# A Phenylalanine-Centred Interface on a Bacterial Aldolase/Epimerase Domain

One phenylalanine gave this site its character. It lay in a short helical stretch of the target, between two acidic residues, and much of the binder's greasy surface was gathered against it. The target was the dihydroneopterin aldolase/epimerase domain-containing protein from Betaproteobacteria, and the binder was a minibinder of 65 residues. Enzymes of this family are known for their role in folate biosynthesis.

Target sequence: MLAEIFLRDFVFDCFIGIHDFERGVRQRMQLNIVLQVTRMVPPRDDIALVLDYDYLRLQTLALVKDRVFETQEYLLGKVVDIAFGHPEVIGVLVETCKPDVYPDSAGVGCRLRLSRDEYQALRQQGAWLAD

Starting binder sequence: GPLAYIYENAEGKEEMVSRKLMENIFADKTDAEIRAFFRERGIKSKEVLAAALEIAAEHRLRKAQ

The predicted pose of the binder on its target:
């Protein structure tokens, strides 16, 4: 069985960007995460038998609380690290979006789809985040 | 009013700021905080400063209702 858990349209404030109006102030960021997992339907109605997804929101808020980012691509990489922190996650689709950049667009952002095998290979090759 | 503003940044380069972003960052700021924001960043555009002050004033009015 291949199933998905998602955190949809999660909006938070963070320090991100290099432009004068972005420095020293928080701006809205929208995050979408899909986790690919191999189990979903529990044999009994028991919270202990399902994957707890609360870490996605909690750890993202902790990540951005006192940290300044320059790029959405780097923030996205850190969120991918969070998502793969749960051992049952075998793949992710992560999207960041700045909704306030352009007056005539709902937002501009970046999206990455990555399997755990691809993720581990990138890390082994030194082709992932250095910090 | 305009949906975006073009202004000269502290380095002399032309930049754009959307009204949406200004609303996000200035809605809950006082006039003194907004003037300090512009001063600290060297942003000299009187048009953009006036827009920022209007946004904050409009937000304060809406909260009072």
């Amino acid at each position: 069985m291949l199933a998905e858990i998602f955190l949809r349209d999660f909006v938070f404030d963070c320090f991100i960007g290099i432009h004068d109006f972005e420095r020293g102030v928080r701006q809205r960021m929208q995050l979408n995460i899909v986790l690919q997992v191999t189990r979903m339907v529990p044999p009994r109605d028991d919270i202990a038998l399902v994957l707890d997804y609360d870490y996605l929101r909690l750890q993202t808020l902790a990540l951005v609380k006192d940290r300044v980012f320059e790029t959405q691509e780097y923030l996205l990489g850190k969120v991918v690290d969070i998502a793969f922190g749960h051992p049952e996650v075998i793949g992710v689709l992560v999207e960041t979006c700045k909704p306030d950049v352009y007056p005539d667009s709902a937002g501009v952002g970046c999206r990455l789809r990555l399997s755990r095998d691809e993720y581990q290979a990138l890390r082994q090759q030194g082709a992932w985040l250095a910090d | 009013g305009p949906l975006a503003y073009i202004y000269e940044n502290a380095e002399g380069k032309e930049e754009m700021v959307s009204r949406k972003l200004m609303e996000n960052i200035f809605a809950d700021k006082t006039d003194a905080e907004i003037r300090a924001f512009f001063r600290e960043r060297g942003i000299k555009s009187k048009e953009v400063l006036a827009a920022a002050l209007e946004i904050a004033a409009e937000h304060r009015l809406r909260k009072a209702q």

The central residue was target Phe21, flanked by Asp20 and Glu22. In the starting model it was touched by the binder's Tyr7, Val17, Ile25, Phe26, Phe37, Phe38, Ile43 and Val48. To one side ran a target loop containing Pro99, Asp100, Tyr102, Pro103 and Ser105, which met the binder's Leu3, Ala4, Met16, Ser18 and Lys20. To the other side lay target Arg23 and Val25, followed by the strand residues Gln27 and Arg28. All structures here were modelled, and every effect on binding was a computed score of the interface, not a laboratory result.

## Helix 1 beside target Arg28

The N24G mutant was predicted to bind the target far better than the starting design, and its replacement was carried forward. Asn24, on the binder's first helix, had packed on target Arg28 and hydrogen-bonded through its side chain to that residue's backbone. Gly24 made no steady contact. Elsewhere, the binder's Tyr7 gained a hydrogen bond to target Asp20. The lost asparagine contacts were evidently dispensable in the model, but the contacts alone do not explain so large a gain.

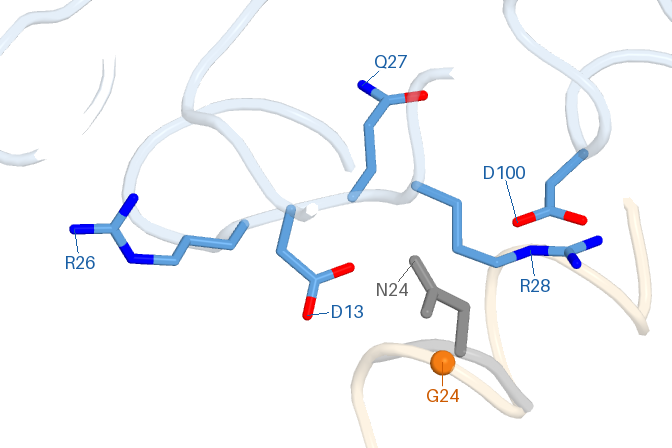
Close-up of N24G, with the old side chain in gray, the new residue in orange and target residues Asp13, Arg26, Gln27, Arg28 and Asp100 in blue. Dashes in these pictures mark polar contacts in a single prediction; the discussion ignores those that don't recur across predictions.

## Strand 2 and helix 2 around Phe21

The double mutant V17T + R41T was annotated as probably a far worse binder, and the best design so far was kept. Val17, on strand 2, had packed on target Phe21. Arg41, on helix 2, had used its side chain to hydrogen-bond to the backbone of target Asp20 and Arg23. With both replaced, the model gave no dependable placement of the binder. Threonine is more polar than valine and lacks arginine's charge and reach, which may have weakened both sites, though the pair cannot be separated.

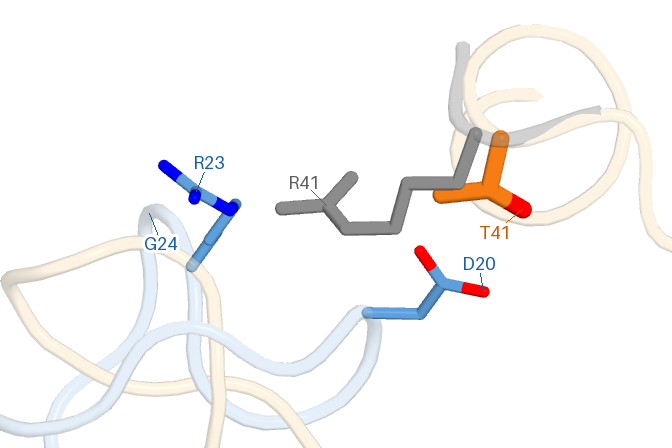
Close-up of R41T, laid onto the earlier design's pose, with target residues Asp20, Arg23 and Gly24.

Against the best design so far, the S18W + R41Y mutant lost on predicted affinity by a wide margin and was not retained. Ser18, on strand 2, had hydrogen-bonded through its side chain to the backbone of target Asp100, while Arg41 held the backbone of Asp20 and Arg23. The replacements left no trustworthy docked arrangement. Tryptophan is much bulkier than serine, and tyrosine carries no positive charge; either change, or both, may have been responsible.

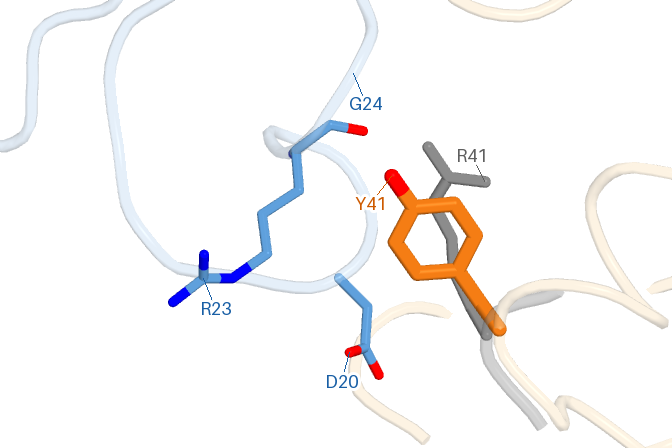
Close-up of R41Y, laid onto the earlier design's pose, with target residues Asp20, Arg23 and Gly24.

For the M16E mutant, binding was expected to be far weaker than that of the best design so far, which therefore stood. Met16, on strand 2, had packed on target Tyr102. Once glutamate took its place, the interface could no longer be modelled with confidence. As this was a single replacement, the effect belonged to position 16. A likely reason is that a charged side chain was a poor substitute for a greasy one against the tyrosine.

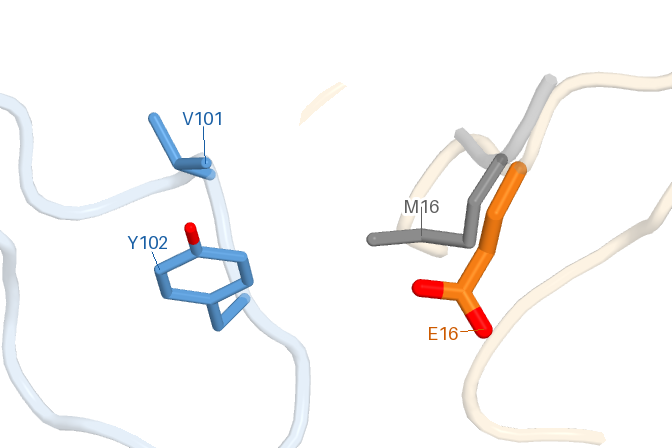
Close-up of M16E, with target residues Val101 and Tyr102.

The paired replacements V17W + F37A appeared, in prediction, to impair binding severely, and neither was adopted. Val17 had packed on target Phe21, and Phe37, on helix 2, had covered both Phe21 and Val25. The altered binder had no reliably predicted position. One residue had become much larger and the other much smaller, so a disturbed fit around Phe21 is plausible, but the mutant did not show which replacement mattered more.

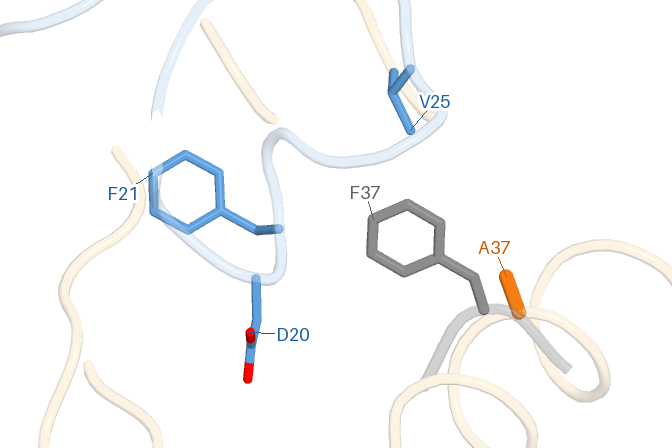
Close-up of F37A, with target residues Asp20, Phe21 and Val25.

## Helix 1 and the N-terminal loop

Compared with the best design so far, the K20H + L21V mutant was logged as much worse in predicted binding, and it was set aside. On helix 1, Lys20 had hydrogen-bonded through its side chain to the backbone of target Pro99, Tyr102 and Ser105, and had packed on Asp100. Its neighbour Leu21 had packed on Gln27 and Asp100. No firm pose remained after the change. Histidine is shorter than lysine and valine smaller than leucine, so lost reach may have contributed at either position.

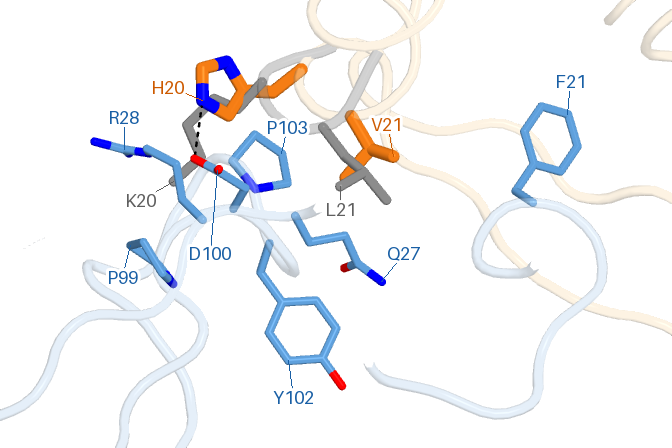
Close-up of K20H and L21V, with target residues Phe21, Gln27, Arg28, Pro99, Asp100, Tyr102 and Pro103.

The L3F + R41Y mutant was predicted to bind the target far worse, leaving the best design so far unchanged. Leu3, in the N-terminal loop, had packed on target Pro103, and Arg41 had again supplied hydrogen bonds to the backbone of Asp20 and Arg23. The modelled complex became too uncertain for new contacts to be read. Loss of the arginine's charge and hydrogen-bonding groups is a possible cause, but the phenylalanine at position 3 was not tested separately.

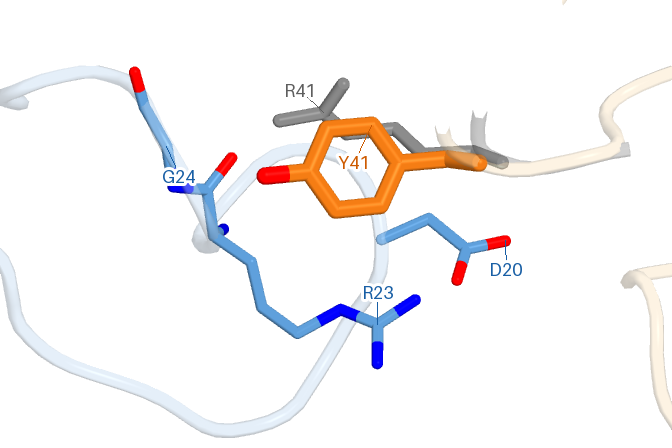
Close-up of R41Y, with target residues Asp20, Arg23 and Gly24.

## Strands 1 and 2 across the site

The Y7F mutant was annotated as probably a worse binder, by a plain rather than a large margin, and Tyr7 was kept. On strand 1, Tyr7 had packed on target Phe21 and hydrogen-bonded to Asp20. Phe7 kept the packing but lost the hydrogen bond, and the binder's Ile43 lost its contact with Asp20. New contacts arose nearby: the backbone of Ala10 and the side chain of Glu15 hydrogen-bonded to Asp20, the latter at its backbone, and Glu15 packed on His19. These did not make up the deficit, which suggests that the tyrosine's hydroxyl was useful beside the aspartate.

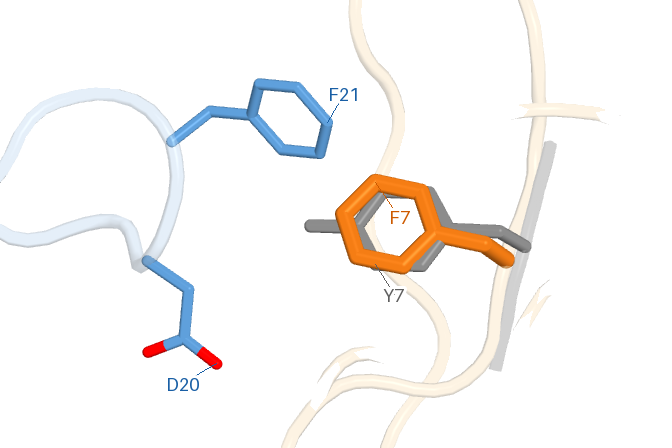
Close-up of Y7F, with target residues Asp20 and Phe21.

Against the best design so far, the L3E + M16F mutant tied on predicted affinity, and its replacements were not carried forward. Glu3 still packed on target Pro103, as Leu3 had. Phe16 kept Met16's contact with Tyr102 and added one with Pro103. The preserved contacts fit an even result, with phenylalanine supplying another apolar surface at position 16. Small opposing effects of the two replacements could nevertheless have cancelled.

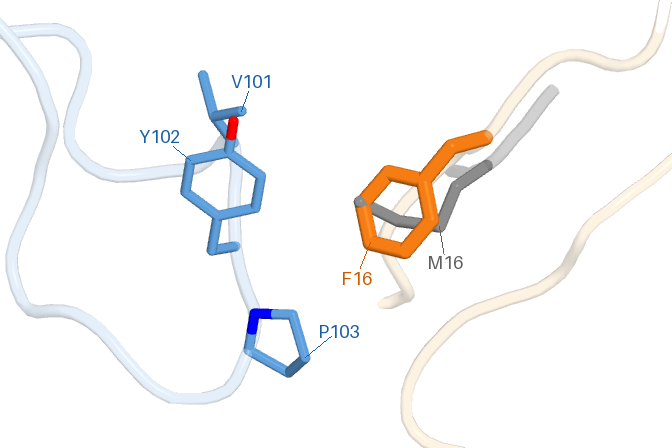
Close-up of M16F, with target residues Val101, Tyr102 and Pro103.

For the V17S mutant, binding was expected to be far weaker than that of the best design so far, and Val17 was retained. Valine had packed on target Phe21; with serine, no believable docked position emerged. This replacement stood alone, so the predicted loss could be assigned to position 17. Serine is smaller and more polar than valine, and probably offered Phe21 too little apolar surface.

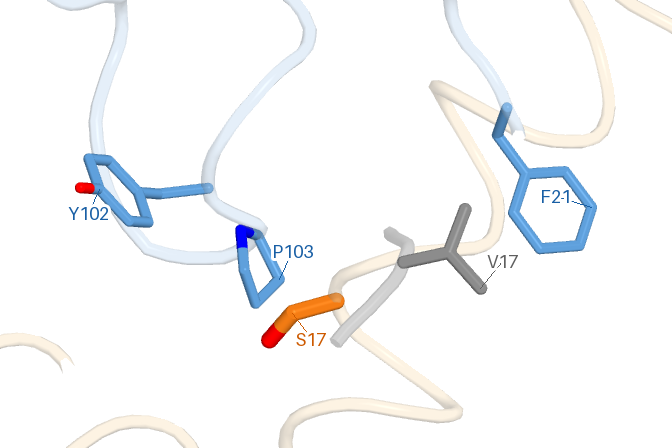
Close-up of V17S, laid onto the earlier design's pose, with target residues Phe21, Tyr102 and Pro103.

The A4L + F26I mutant appeared to impair predicted binding severely, and the best design so far remained in place. Ala4, on strand 1, had packed on target Pro103, while Phe26, on helix 1, had packed on Phe21. The resulting interface was not confidently modelled. Leucine added bulk at one position and isoleucine removed an aromatic ring at the other; the prediction did not distinguish between these possible causes.

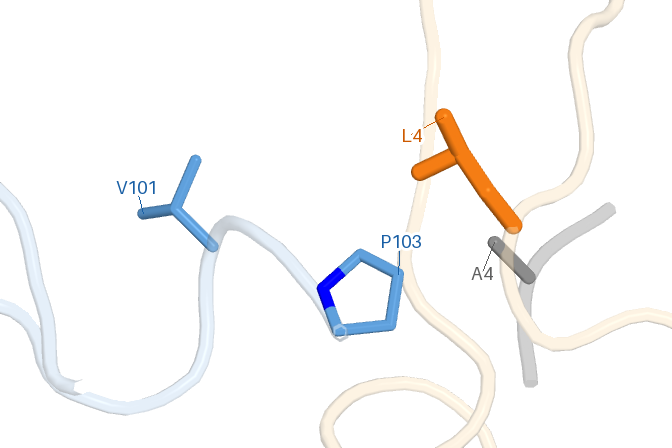
Close-up of A4L, with target residues Val101 and Pro103.

Compared with the best design so far, the E15D mutant was logged as better in predicted binding, a plain gain, and Asp15 was carried forward. Glu15, on strand 2, had placed a negative charge near target Asp20. Asp15 remained close to that like charge but formed a hydrogen bond with target His19, and the binder's Arg41 now packed on Asp20. The shorter acidic side chain probably suited this spot better by engaging the histidine, although the unfavourable charge pairing was not removed.

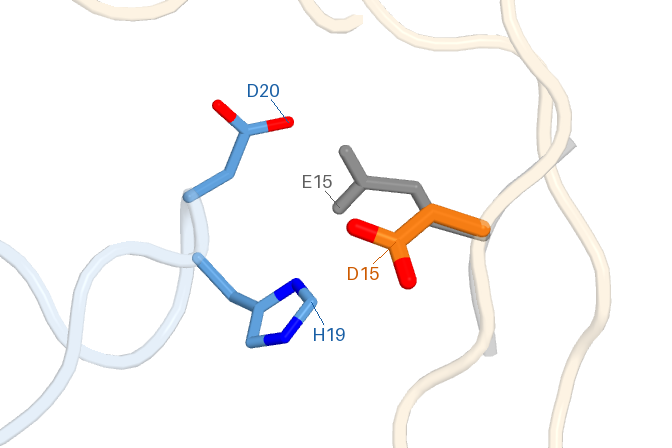
Close-up of E15D, with target residues His19 and Asp20.

## Aromatic residues facing Phe21

The F37E mutant was predicted to bind the target far worse, and Phe37 stayed. This aromatic side chain on helix 2 had packed on target Phe21 and Val25. Glutamate left the complex without a dependable pose. The single replacement tied the effect to position 37, where a charged side chain was probably unsuited to two apolar neighbours.

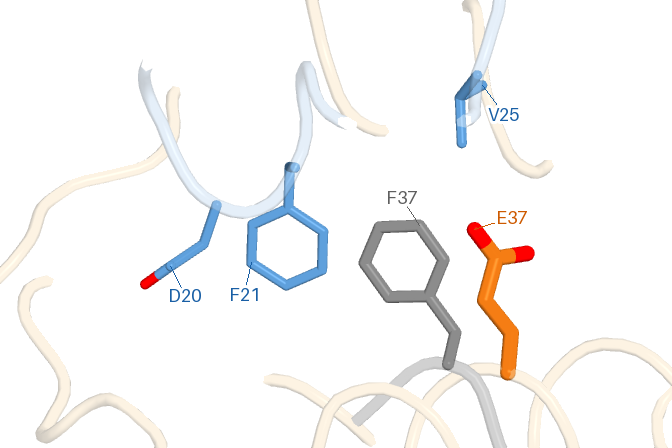
Close-up of F37E, with target residues Asp20, Phe21 and Val25.

The Y7N mutant was annotated as probably a far worse binder, and it was not kept. Tyr7 had combined packing on target Phe21 with a hydrogen bond to Asp20. With Asn7, neither contact could be confirmed, because the binder was not placed reliably. Asparagine is polar but has no aromatic ring, so the lost apolar surface against Phe21 offers a reasonable explanation.

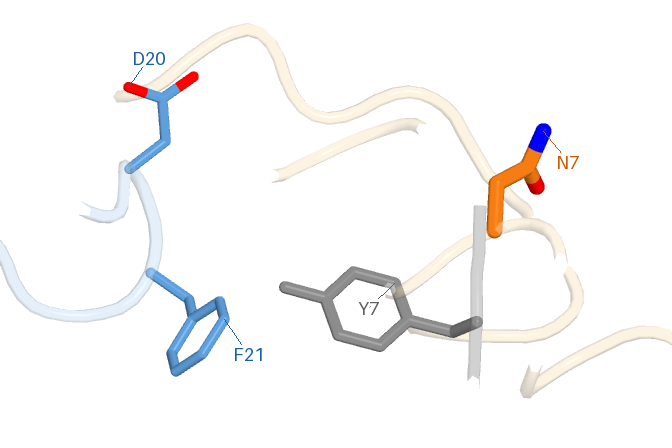
Close-up of Y7N, with target residues Asp20 and Phe21.

Against the best design so far, the F37L mutant lost heavily on predicted affinity, and the phenylalanine was again retained. Leucine is apolar, yet it did not preserve a confident interface at the position that had covered target Phe21 and Val25. Greasiness alone was therefore apparently insufficient; the flat aromatic ring seems to have mattered.

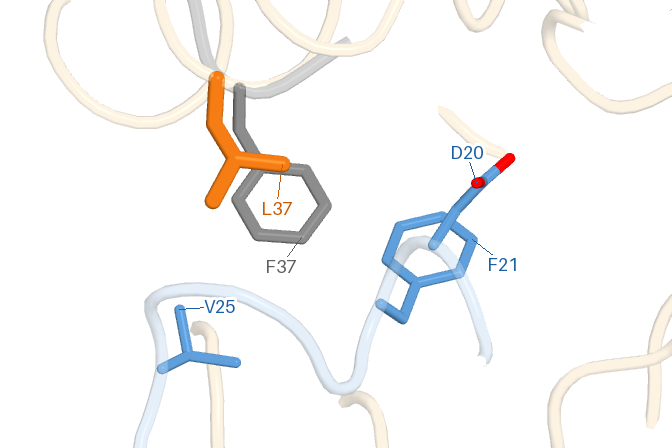
Close-up of F37L, with target residues Asp20, Phe21 and Val25.

For the F26L + F37M mutant, binding was expected to be far weaker than that of the best design so far, which was left unaltered. Leu26 made no steady contact, whereas Phe26 had packed on target Phe21. Met37 still touched Phe21 but no longer Val25. Arg41 also lost its packing on Asp20, while Ser18 gained a contact with Pro103. Losing two aromatic rings probably weakened the cover over Phe21, but their contributions remained entangled.

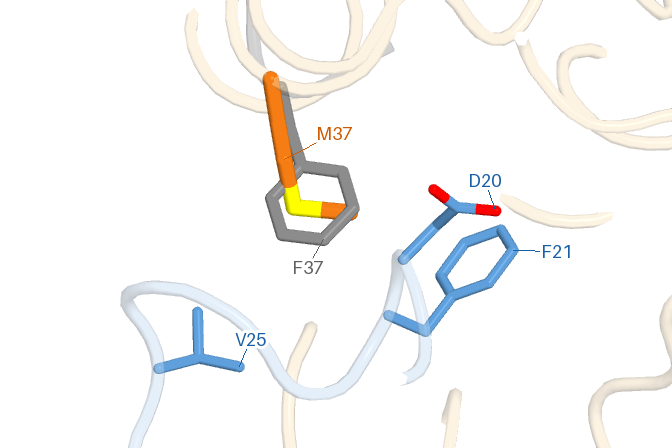
Close-up of F37M, with target residues Asp20, Phe21 and Val25.

## The Pro103 and Arg28 edges

The A4E + G24H mutant appeared to improve predicted binding, a plain gain, and both replacements were carried forward. Glu4 packed on target Pro103, as Ala4 had. His24 filled the place where glycine had made no steady contact: it hydrogen-bonded to Asp13 and packed on Gln27 and Arg28. Lys20 gained packing on Pro103, while Leu21 lost its contact with Gln27. The new histidine contacts are a plausible source of the gain, but the two replacements were not tested apart.

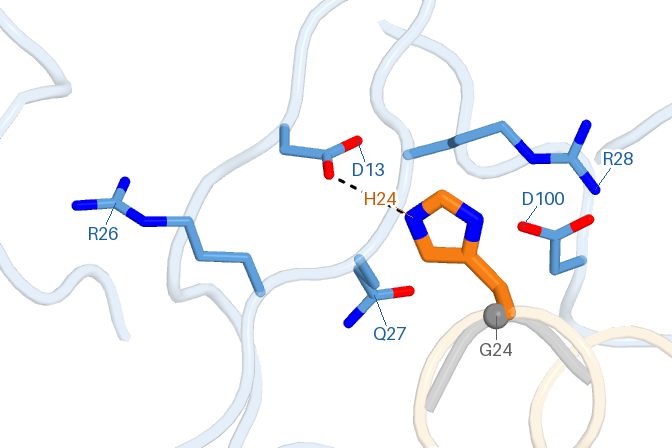
Close-up of G24H, with target residues Asp13, Arg26, Gln27, Arg28 and Asp100.

## The final complex

The last mutant was the best design overall. It differed from the start by A4E, E15D and N24H, the last reached by way of glycine. It was predicted to bind far better than the starting design, with a confidently modelled interface.

Final binder sequence: GPLEYIYENAEGKEDMVSRKLMEHIFADKTDAEIRAFFRERGIKSKEVLAAALEIAAEHRLRKAQ

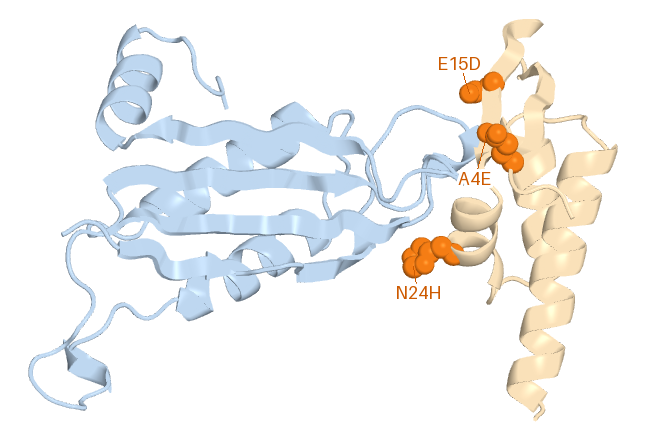
The whole final complex, with the target in pale blue, the binder in pale orange and the side chains that differ from the start as orange spheres.

## What this target wants from a binder

The predictions favored an apolar, largely aromatic cover over target Phe21. Phe37 was the clearest case: leucine and glutamate each failed alone, and alanine and methionine failed in pairs. Val17 was similarly sensitive, with serine failing alone. Phe26 is best kept aromatic, though its replacements were tested only in company. Tyr7 was favored for both its ring and its hydroxyl, beside Phe21 and Asp20.

Around this centre, polar groups needed to be specific. Arg41 was best left in place to meet the backbone of target Asp20 and Arg23, although its replacements always came with another change. Lys20 and Ser18 likewise merit caution, as their roles were never isolated. At position 15, aspartate was preferred to glutamate, with a hydrogen bond to target His19. At position 24, glycine was preferred to asparagine, and histidine looked promising beside Asp13, Gln27 and Arg28.

Along the loop, position 16 favored an apolar side chain against target Tyr102: methionine served, phenylalanine was tolerated in a pair, and glutamate was strongly disfavored. Near Pro103, glutamate was tolerated at positions 3 and 4 within pairs. The predictions thus advise against charged or small polar residues facing Phe21, and against giving up its aromatic neighbours.